Changes to a minibinder against prefoldin subunit 1

The target is prefoldin subunit 1 from Erythrolobus.

Target sequence: MAGQTERGQMEQLMELQMRSMEMRQHVVKISNQVSEMEREHAVATITLGHLETLPADSVTYRPLGKCFVLEPPTKLAERMKEAAAKNEADAVTKLKLRQQFIDRLKENEKQLEELMDHFEKSSKRQAGAATP

Starting binder sequence: GRSVILIADFDENGNFRIMIAARDPDDPASSQAIAEAEIDLDSDNLEAPIRELEDALEEFKKNAEGVPPEEVQRVISFLNDLINPLRREANS

Structure prediction before any mutation:
């Protein structure tokens, strides 16, 4: 059986591997959230641009459940602007968080690589009687 | 001719809803929905929202009789402006 020190190093290796996996999952999840926010921002921005080309006397509605209710074009444009601004701000926040996970993942993987190299050299010495 | 009413907004579930209606300006009660779409931008399958928008575009073209050409083109441009970025993302 491995000694107490080797068991502690194995447990650290497994913990670093688990942390890397969890950080990778967070990066993917945040990346998907950012993509959704970017799509919503684009849709809002495109809609706002077309609302601005409508004739001054145009009639517009907004959805409410399964129905549509009368909504002045200026109010609808305001809501598109607010949606675009909110999505942009939220995406910036998400990108900062994503970068923090990426940075920590890189640091964690460097530690993992160093520990794996040390563990491999120790294993080699134990296994090889011919090692000079 | 008939004039177009464009309805577009995010609903309470985060879906983007579009309805295009036409009416006779001399008869406000003549308003009729002629095309609509409800698209989920949260999906990892972008073909579904693209198909919804393409179906709405075809439905509009089929039912746009009597609408002035500049209003027809405005709606076509709007729907294509929504479709094209989604199609580019789906292909990347």
């Amino acid at each position: 059986m491995a000694g107490q020190t080797e068991r502690g190093q194995m447990e650290q290796l497994m913990e670093l591997q688990m942390r890397s996996m969890e950080m990778r999952q967070h990066v993917v999840k945040i990346s998907n959230q950012v993509s959704e926010m970017e799509r919503e921002h684009a849709v809002a921005t495109i809609t706002l641009g077309h609302l601005e080309t409508l004739p001054a006397d145009s009639v517009t509605y907004r959805p409410l459940g399964k129905c549509f209710v009368l909504e002045p074009p200026t109010k609808l444009a305001e809501r598109m602007k607010e949606a675009a601004a909110k999505n942009e701000a939220d995406a910036v926040t998400k990108l900062k968080l994503r970068q923090q996970f990426i940075d920590r993942l890189k640091e964690n993987e460097k530690q993992l690589e160093e520990l794996m190299d040390h563990f491999e050299k120790s294993s080699k010495r134990q296994a090889g009687a011919a090692t000079p | 001719g008939r004039s177009v009413i464009l309805i577009a907004d995010f609903d309470e579930n985060g879906n983007f809803r579009i309805m295009i209606a036409a009416r006779d300006p001399d008869d406000p009660a003549s308003s009729q929905a002629i095309a609509e779409a409800e698209i989920d931008l949260d999906s990892d399958n972008l073909e579904a929202p693209i198909r919804e928008l393409e179906d709405a575009l075809e439905e509009f073209k089929k039912n746009a009789e009597g609408v002035p050409p500049e209003e027809v083109q405005r709606v076509i441009s709007f729907l294509n402006d929504l479709i094209n970025p989604l199609r580019r993302e789906a292909n990347s």

All structures here are predicted, and each effect comes from comparing computed interfaces, not from measurement.

Trial 1. F16T + M19F is predicted to impair binding severely. In the starting design, the binder's second strand sets Phe16 against target Val43 and Thr47, and Met19 against target Phe68. The variant cannot be placed reliably. Threonine may cover too little surface, or the rigid ring at 19 may fit less well than flexible methionine.

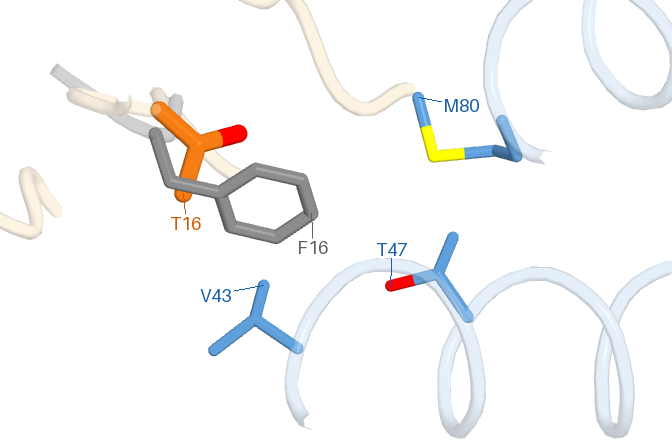
F16T overlaid on the earlier pose near target Val43, Thr47 and Met80, with the old side chain gray, the new one orange and target residues blue. In every panel, a dashed line is a polar contact in that particular model; the text counts only contacts that most of the models share.

Trial 2. With D81T, predicted affinity is much lower. Asp81, on the binder's second helix, hydrogen-bonds to target His50, and no dependable complex emerges with threonine. Its lack of charge or its poorer suitability for a helix could be responsible.

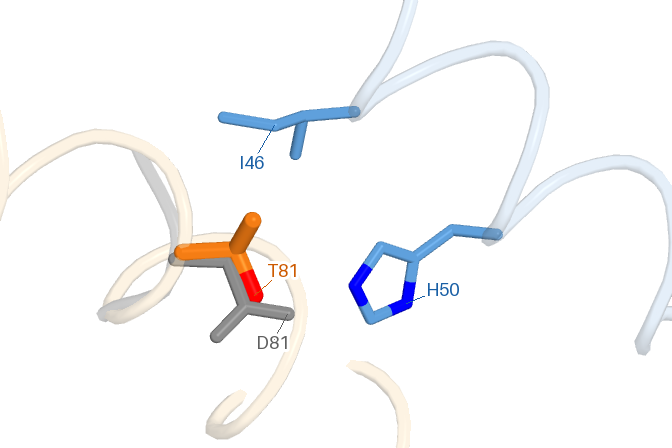
D81T overlaid on the earlier pose, beside target Ile46 and His50.

Trial 3. D81E is expected to reduce affinity sharply. Glutamate keeps the charge of binder Asp81 but reaches farther, and the binder's placement again becomes uncertain. Negative charge alone is evidently insufficient near target His50, so side-chain geometry may matter.

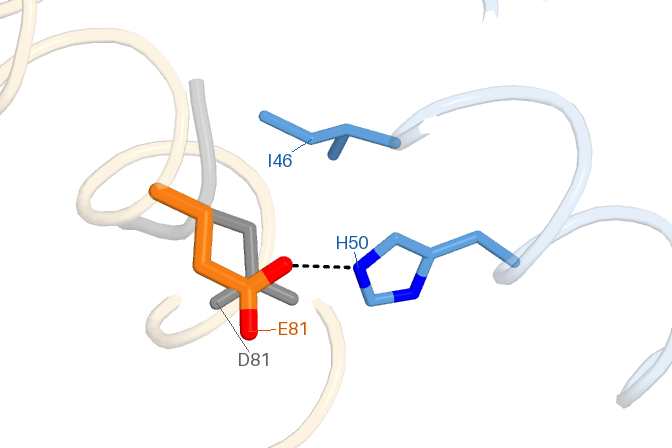
D81E beside target Ile46 and His50.

Trial 4. D42N leaves predicted affinity about the same. Binder Asp42 sits in a loop, close to the like charge of target Glu36. Asparagine keeps that contact without the charge, but relieving the repulsion seems to gain little. The starting design remains the best design so far.

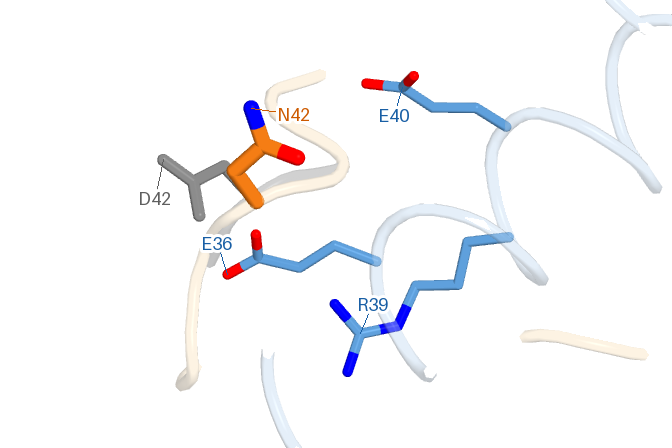
D42N with target Glu36, Arg39 and Glu40.

Trial 5. Predicted affinity is far lower for L41T + L46Y. Binder loop residue Leu41 lies against target Arg39, Glu40 and Val43, and its backbone hydrogen-bonds to Arg39, which Leu46 on the binder's first helix also touches. The variant has no well-defined binding position, perhaps because both leucines help seat this stretch of target helix.

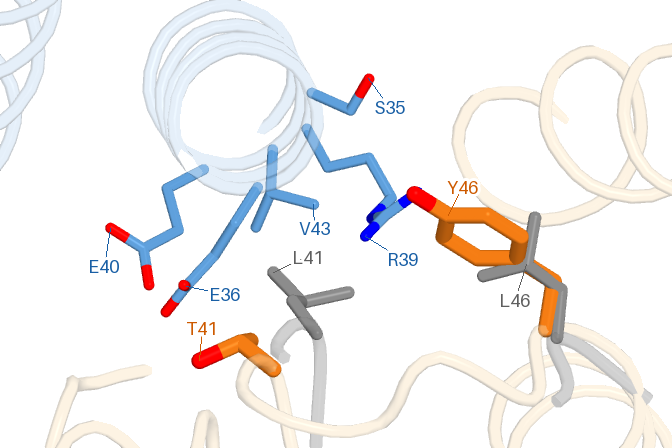
L41T + L46Y overlaid on the earlier pose, with target Arg39, Glu40 and Val43.

Trial 6. L46Y alone is predicted to impair binding. Binder Tyr46 keeps the contact with target Arg39 and adds a hydrogen bond to it, as does the backbone of binder Ser43. However, binder Leu41 loses its side-chain contact with Arg39, and binder Arg17 leaves target Phe68. The new bonds apparently do not repay the disturbed packing. The milder loss than in trial 5 suggests that L41T did additional harm there.

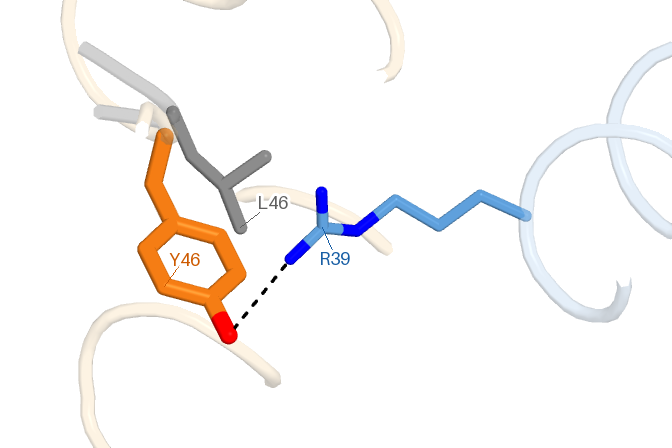
L46Y next to target Arg39.

Trial 7. G14K + F78H is expected to reduce affinity greatly. Gly14, in the binder's second strand, only grazes target Glu40, while Phe78 on its second helix rests against target Ile46, Thr47 and His50. No reliable complex is found. Histidine may be too polar for that patch, or the binder's backbone may need glycine's flexibility at 14.

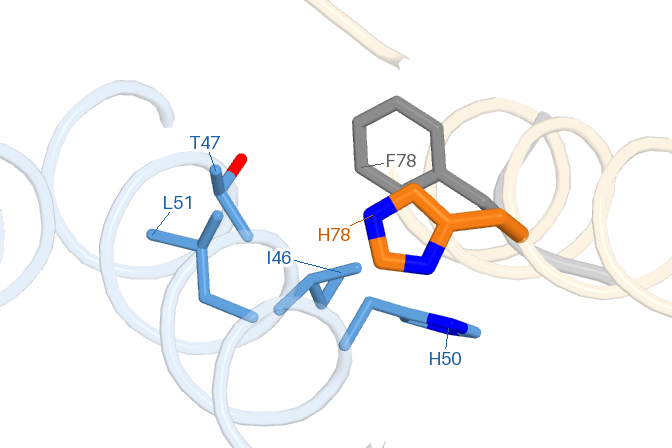
F78H overlaid on the earlier pose, with target Ile46, Thr47, His50 and Leu51.

Trial 8. For F16W + R74M, predicted affinity is lower. The binder moves to a different site. Its residue 16 leaves target Val43 and Thr47 for Met14 and Glu15. Its residue 74, formerly just brushing target His50 and Thr53 to Pro55, now meets target Met21, Arg24, Gln25 and Val28. Tryptophan may crowd the original site, or exposed methionine may favor the new one.

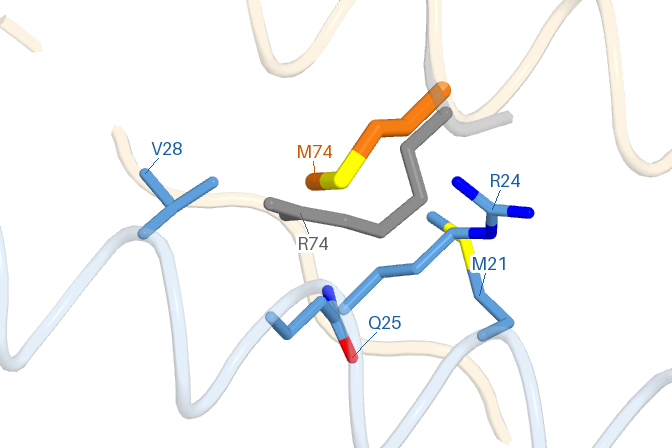
R74M with the two binders overlaid, near target Met21, Arg24, Gln25 and Val28.

Trial 9. D9L + F10N is predicted to impair binding heavily. On the binder's first strand, Asp9 forms a salt bridge with target Arg79 and touches target Arg62, Pro63, Leu76 and Met80. Binder Phe10 covers target Glu40, Val43, Ala44 and Met80. The variant's position is unresolved, plausibly because it puts a hydrophobic group near arginines and a polar one on a largely nonpolar patch.

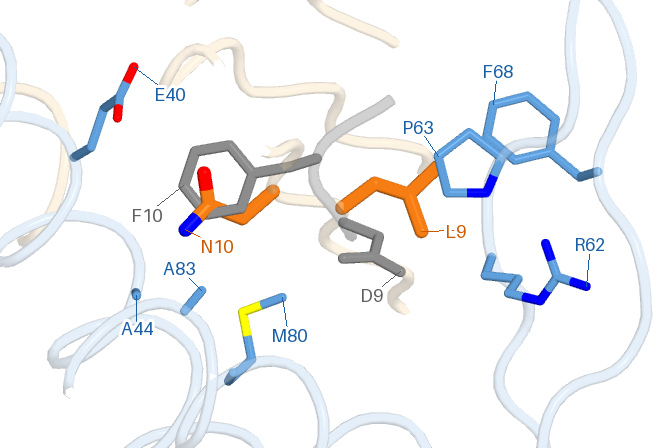
D9L + F10N overlaid on the earlier pose, with target Ala44, Arg62, Pro63 and Met80.

Trial 10. A large drop in affinity is expected from D9W + F16Q. Binder residue 9 trades the charge that paired with target Arg79 for a bulky ring, and residue 16 offers target Val43 and Thr47 a polar amide in place of a ring. The model settles on no trustworthy arrangement, and either change could be the cause.

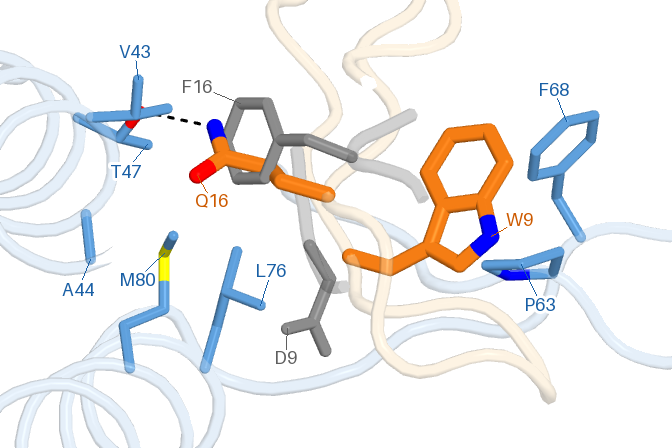
D9W + F16Q with target Val43, Thr47, Pro63 and Met80.

Trial 11. D81N + L82A gives much lower predicted affinity, with no credible docking. Asparagine keeps roughly the shape of binder Asp81 but presents no charge to target His50. Alanine removes most of binder Leu82, which lay against target Val43 and Ile46, and may leave a gap between the helices.

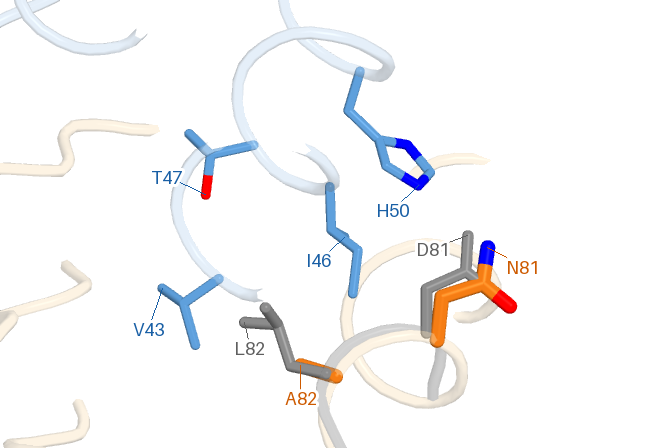
D81N + L82A overlaid on the earlier pose, with target Val43, Ile46 and His50.

Trial 12. E12D is predicted to impair binding strongly. Binder loop residue Glu12 only skims target Gly65, and aspartate makes no consistent contact. Elsewhere, binder Asp9, Phe10 and Phe78 lose touch with target Met80, Ala44 and Ile46, respectively. A shifted loop might be involved, but the local contacts do not explain so large an effect.

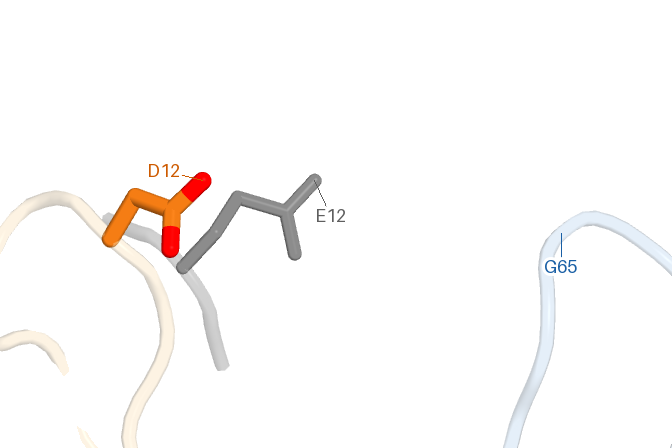
E12D near target Gly65.

Trial 13. D42R is expected to enhance affinity. Binder Arg42 still touches target Glu36 and adds a salt bridge with target Glu40. Binder Leu6 gains a backbone hydrogen bond with target Tyr61, while binder Leu41 loses side-chain contact with target Arg39. Since neutral asparagine made little difference, the benefit probably comes from a long, positive side chain reaching the acidic patch. This becomes the best design so far.

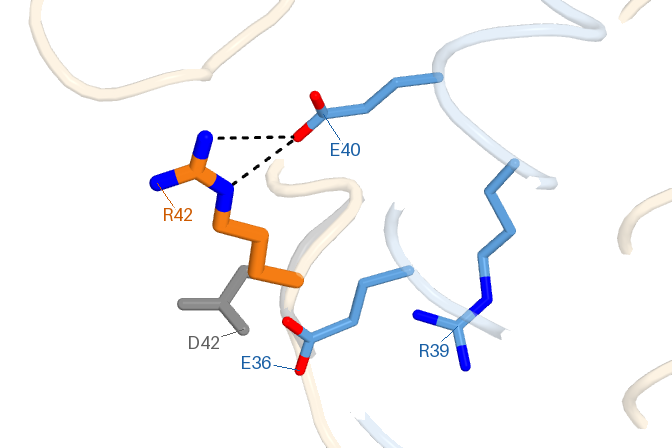
D42R with target Glu36, Arg39 and Glu40.

Trial 14. I5V, added to the Arg42 design, has no clear effect on predicted affinity. On the binder's first strand, Ile5 touches target Tyr61, whereas Val5 touches both that residue and target Val59. Binder Phe16 also gains contact with target Met80. Either branched hydrophobic residue seems adequate, and Ile5 stays.

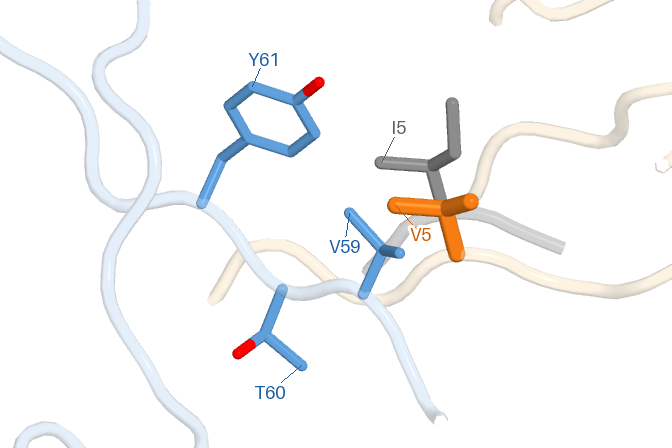
I5V against target Val59, Thr60 and Tyr61.

Trial 15. With F16Y + L86F, predicted affinity is essentially unchanged. Binder Tyr16 stays on target Val43 and hydrogen-bonds to target Thr47. Phe86, on the binder's second helix, extends leucine's contact with target Arg39 to Val43. That helix gains contacts with target Ile46 and Thr53, but binder Phe10, Leu41 and Glu89 lose packing against target Glu40, Val43 and Arg39, respectively. Gains and losses appear to cancel, and neither change is kept.

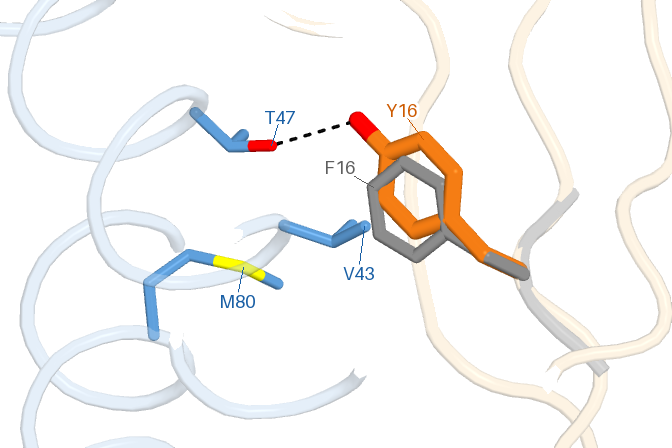
F16Y with target Val43, Thr47 and Met80.

Trial 16. N15R + F78Y is predicted to improve binding. Residue 15, on the binder's second strand, makes no lasting target contact before or after. Binder Tyr78 keeps a ring against target Thr47 and His50, reaches target Ile46 and hydrogen-bonds to Thr47. That makes it the likelier contributor, though neither change is tested alone. The backbone of binder Ala8 gains a hydrogen bond to target Arg79. Binder Asp81 loses its bond to His50, so that bond may not fully explain the sensitivity of position 81. Both changes join Arg42 in the best design so far.

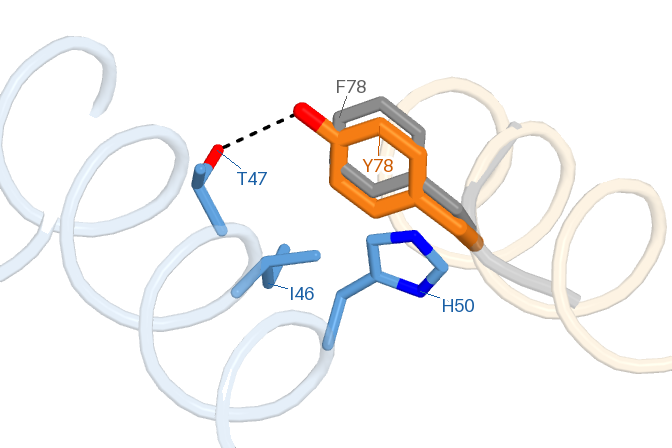
F78Y with target Ile46, Thr47 and His50.

Trial 17. Predicted affinity is higher with A8I + F10L, and both changes are kept. Binder Ile8 touches target Thr47, and its backbone bonds to that of target Tyr61 instead of to Arg79. Of the target residues that binder Phe10 covered (Glu40, Val43, Ala44, Met80 and Ala83), Leu10 retains only Ala44. Binder Asp9 loses its salt bridge with Arg79, but binder Leu6 gains backbone bonding with target Val59, which binder Ile5 now touches. Shifting bulk from position 10 to 8 may let the binder and target strands pair more fully.

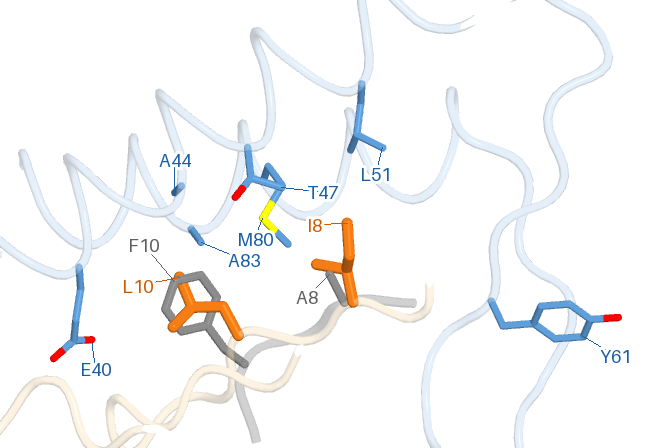
A8I + F10L with target Ala44, Thr47, Tyr61 and Met80.

The best design overall carries A8I + F10L + N15R + D42R + F78Y. Its interface is modelled with confidence, and its predicted affinity is much higher than that of the starting design.

Final binder sequence: GRSVILIIDLDENGRFRIMIAARDPDDPASSQAIAEAEIDLRSDNLEAPIRELEDALEEFKKNAEGVPPEEVQRVISYLNDLINPLRREANS

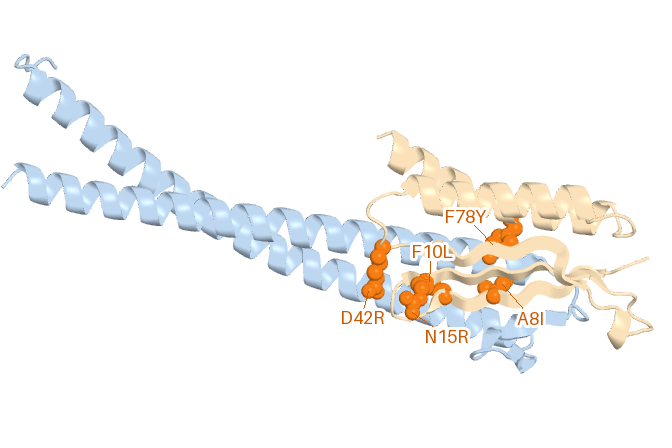
The whole final complex, with the target pale blue, the binder pale orange and side chains that differ from the start as orange spheres.

For this target, the predictions favor a binder that pairs with a strand and covers the neighboring helix. Binder Leu6 and Ile8 bond through their backbones to the target strand at Val59 and Tyr61. Hydrophobic side chains at binder positions 5, 7 and 19 cover target Val59, Tyr61 and Phe68, with isoleucine or valine serving at 5.

Along the target helix, Val43, Ala44, Ile46 and Thr47 suit nonpolar partners: isoleucine at binder position 8 together with leucine at 10, phenylalanine or perhaps tyrosine at 16, and leucine at 41 and 82. Tyrosine at binder position 78 supplies both a ring and a hydrogen bond to target Thr47. The charged end of the site favors complementary charges, with binder Arg42 facing target Glu36 and Glu40, and binder Glu89 facing target Arg39.

The predictions argue against tyrosine at binder position 46 and against replacing binder Asp81 or Glu12, even with the other acidic residue. They also disfavor small or polar replacements at binder positions 10, 16, 41, 78 and 82, and bulky hydrophobic ones at 9, although that evidence comes only from paired changes.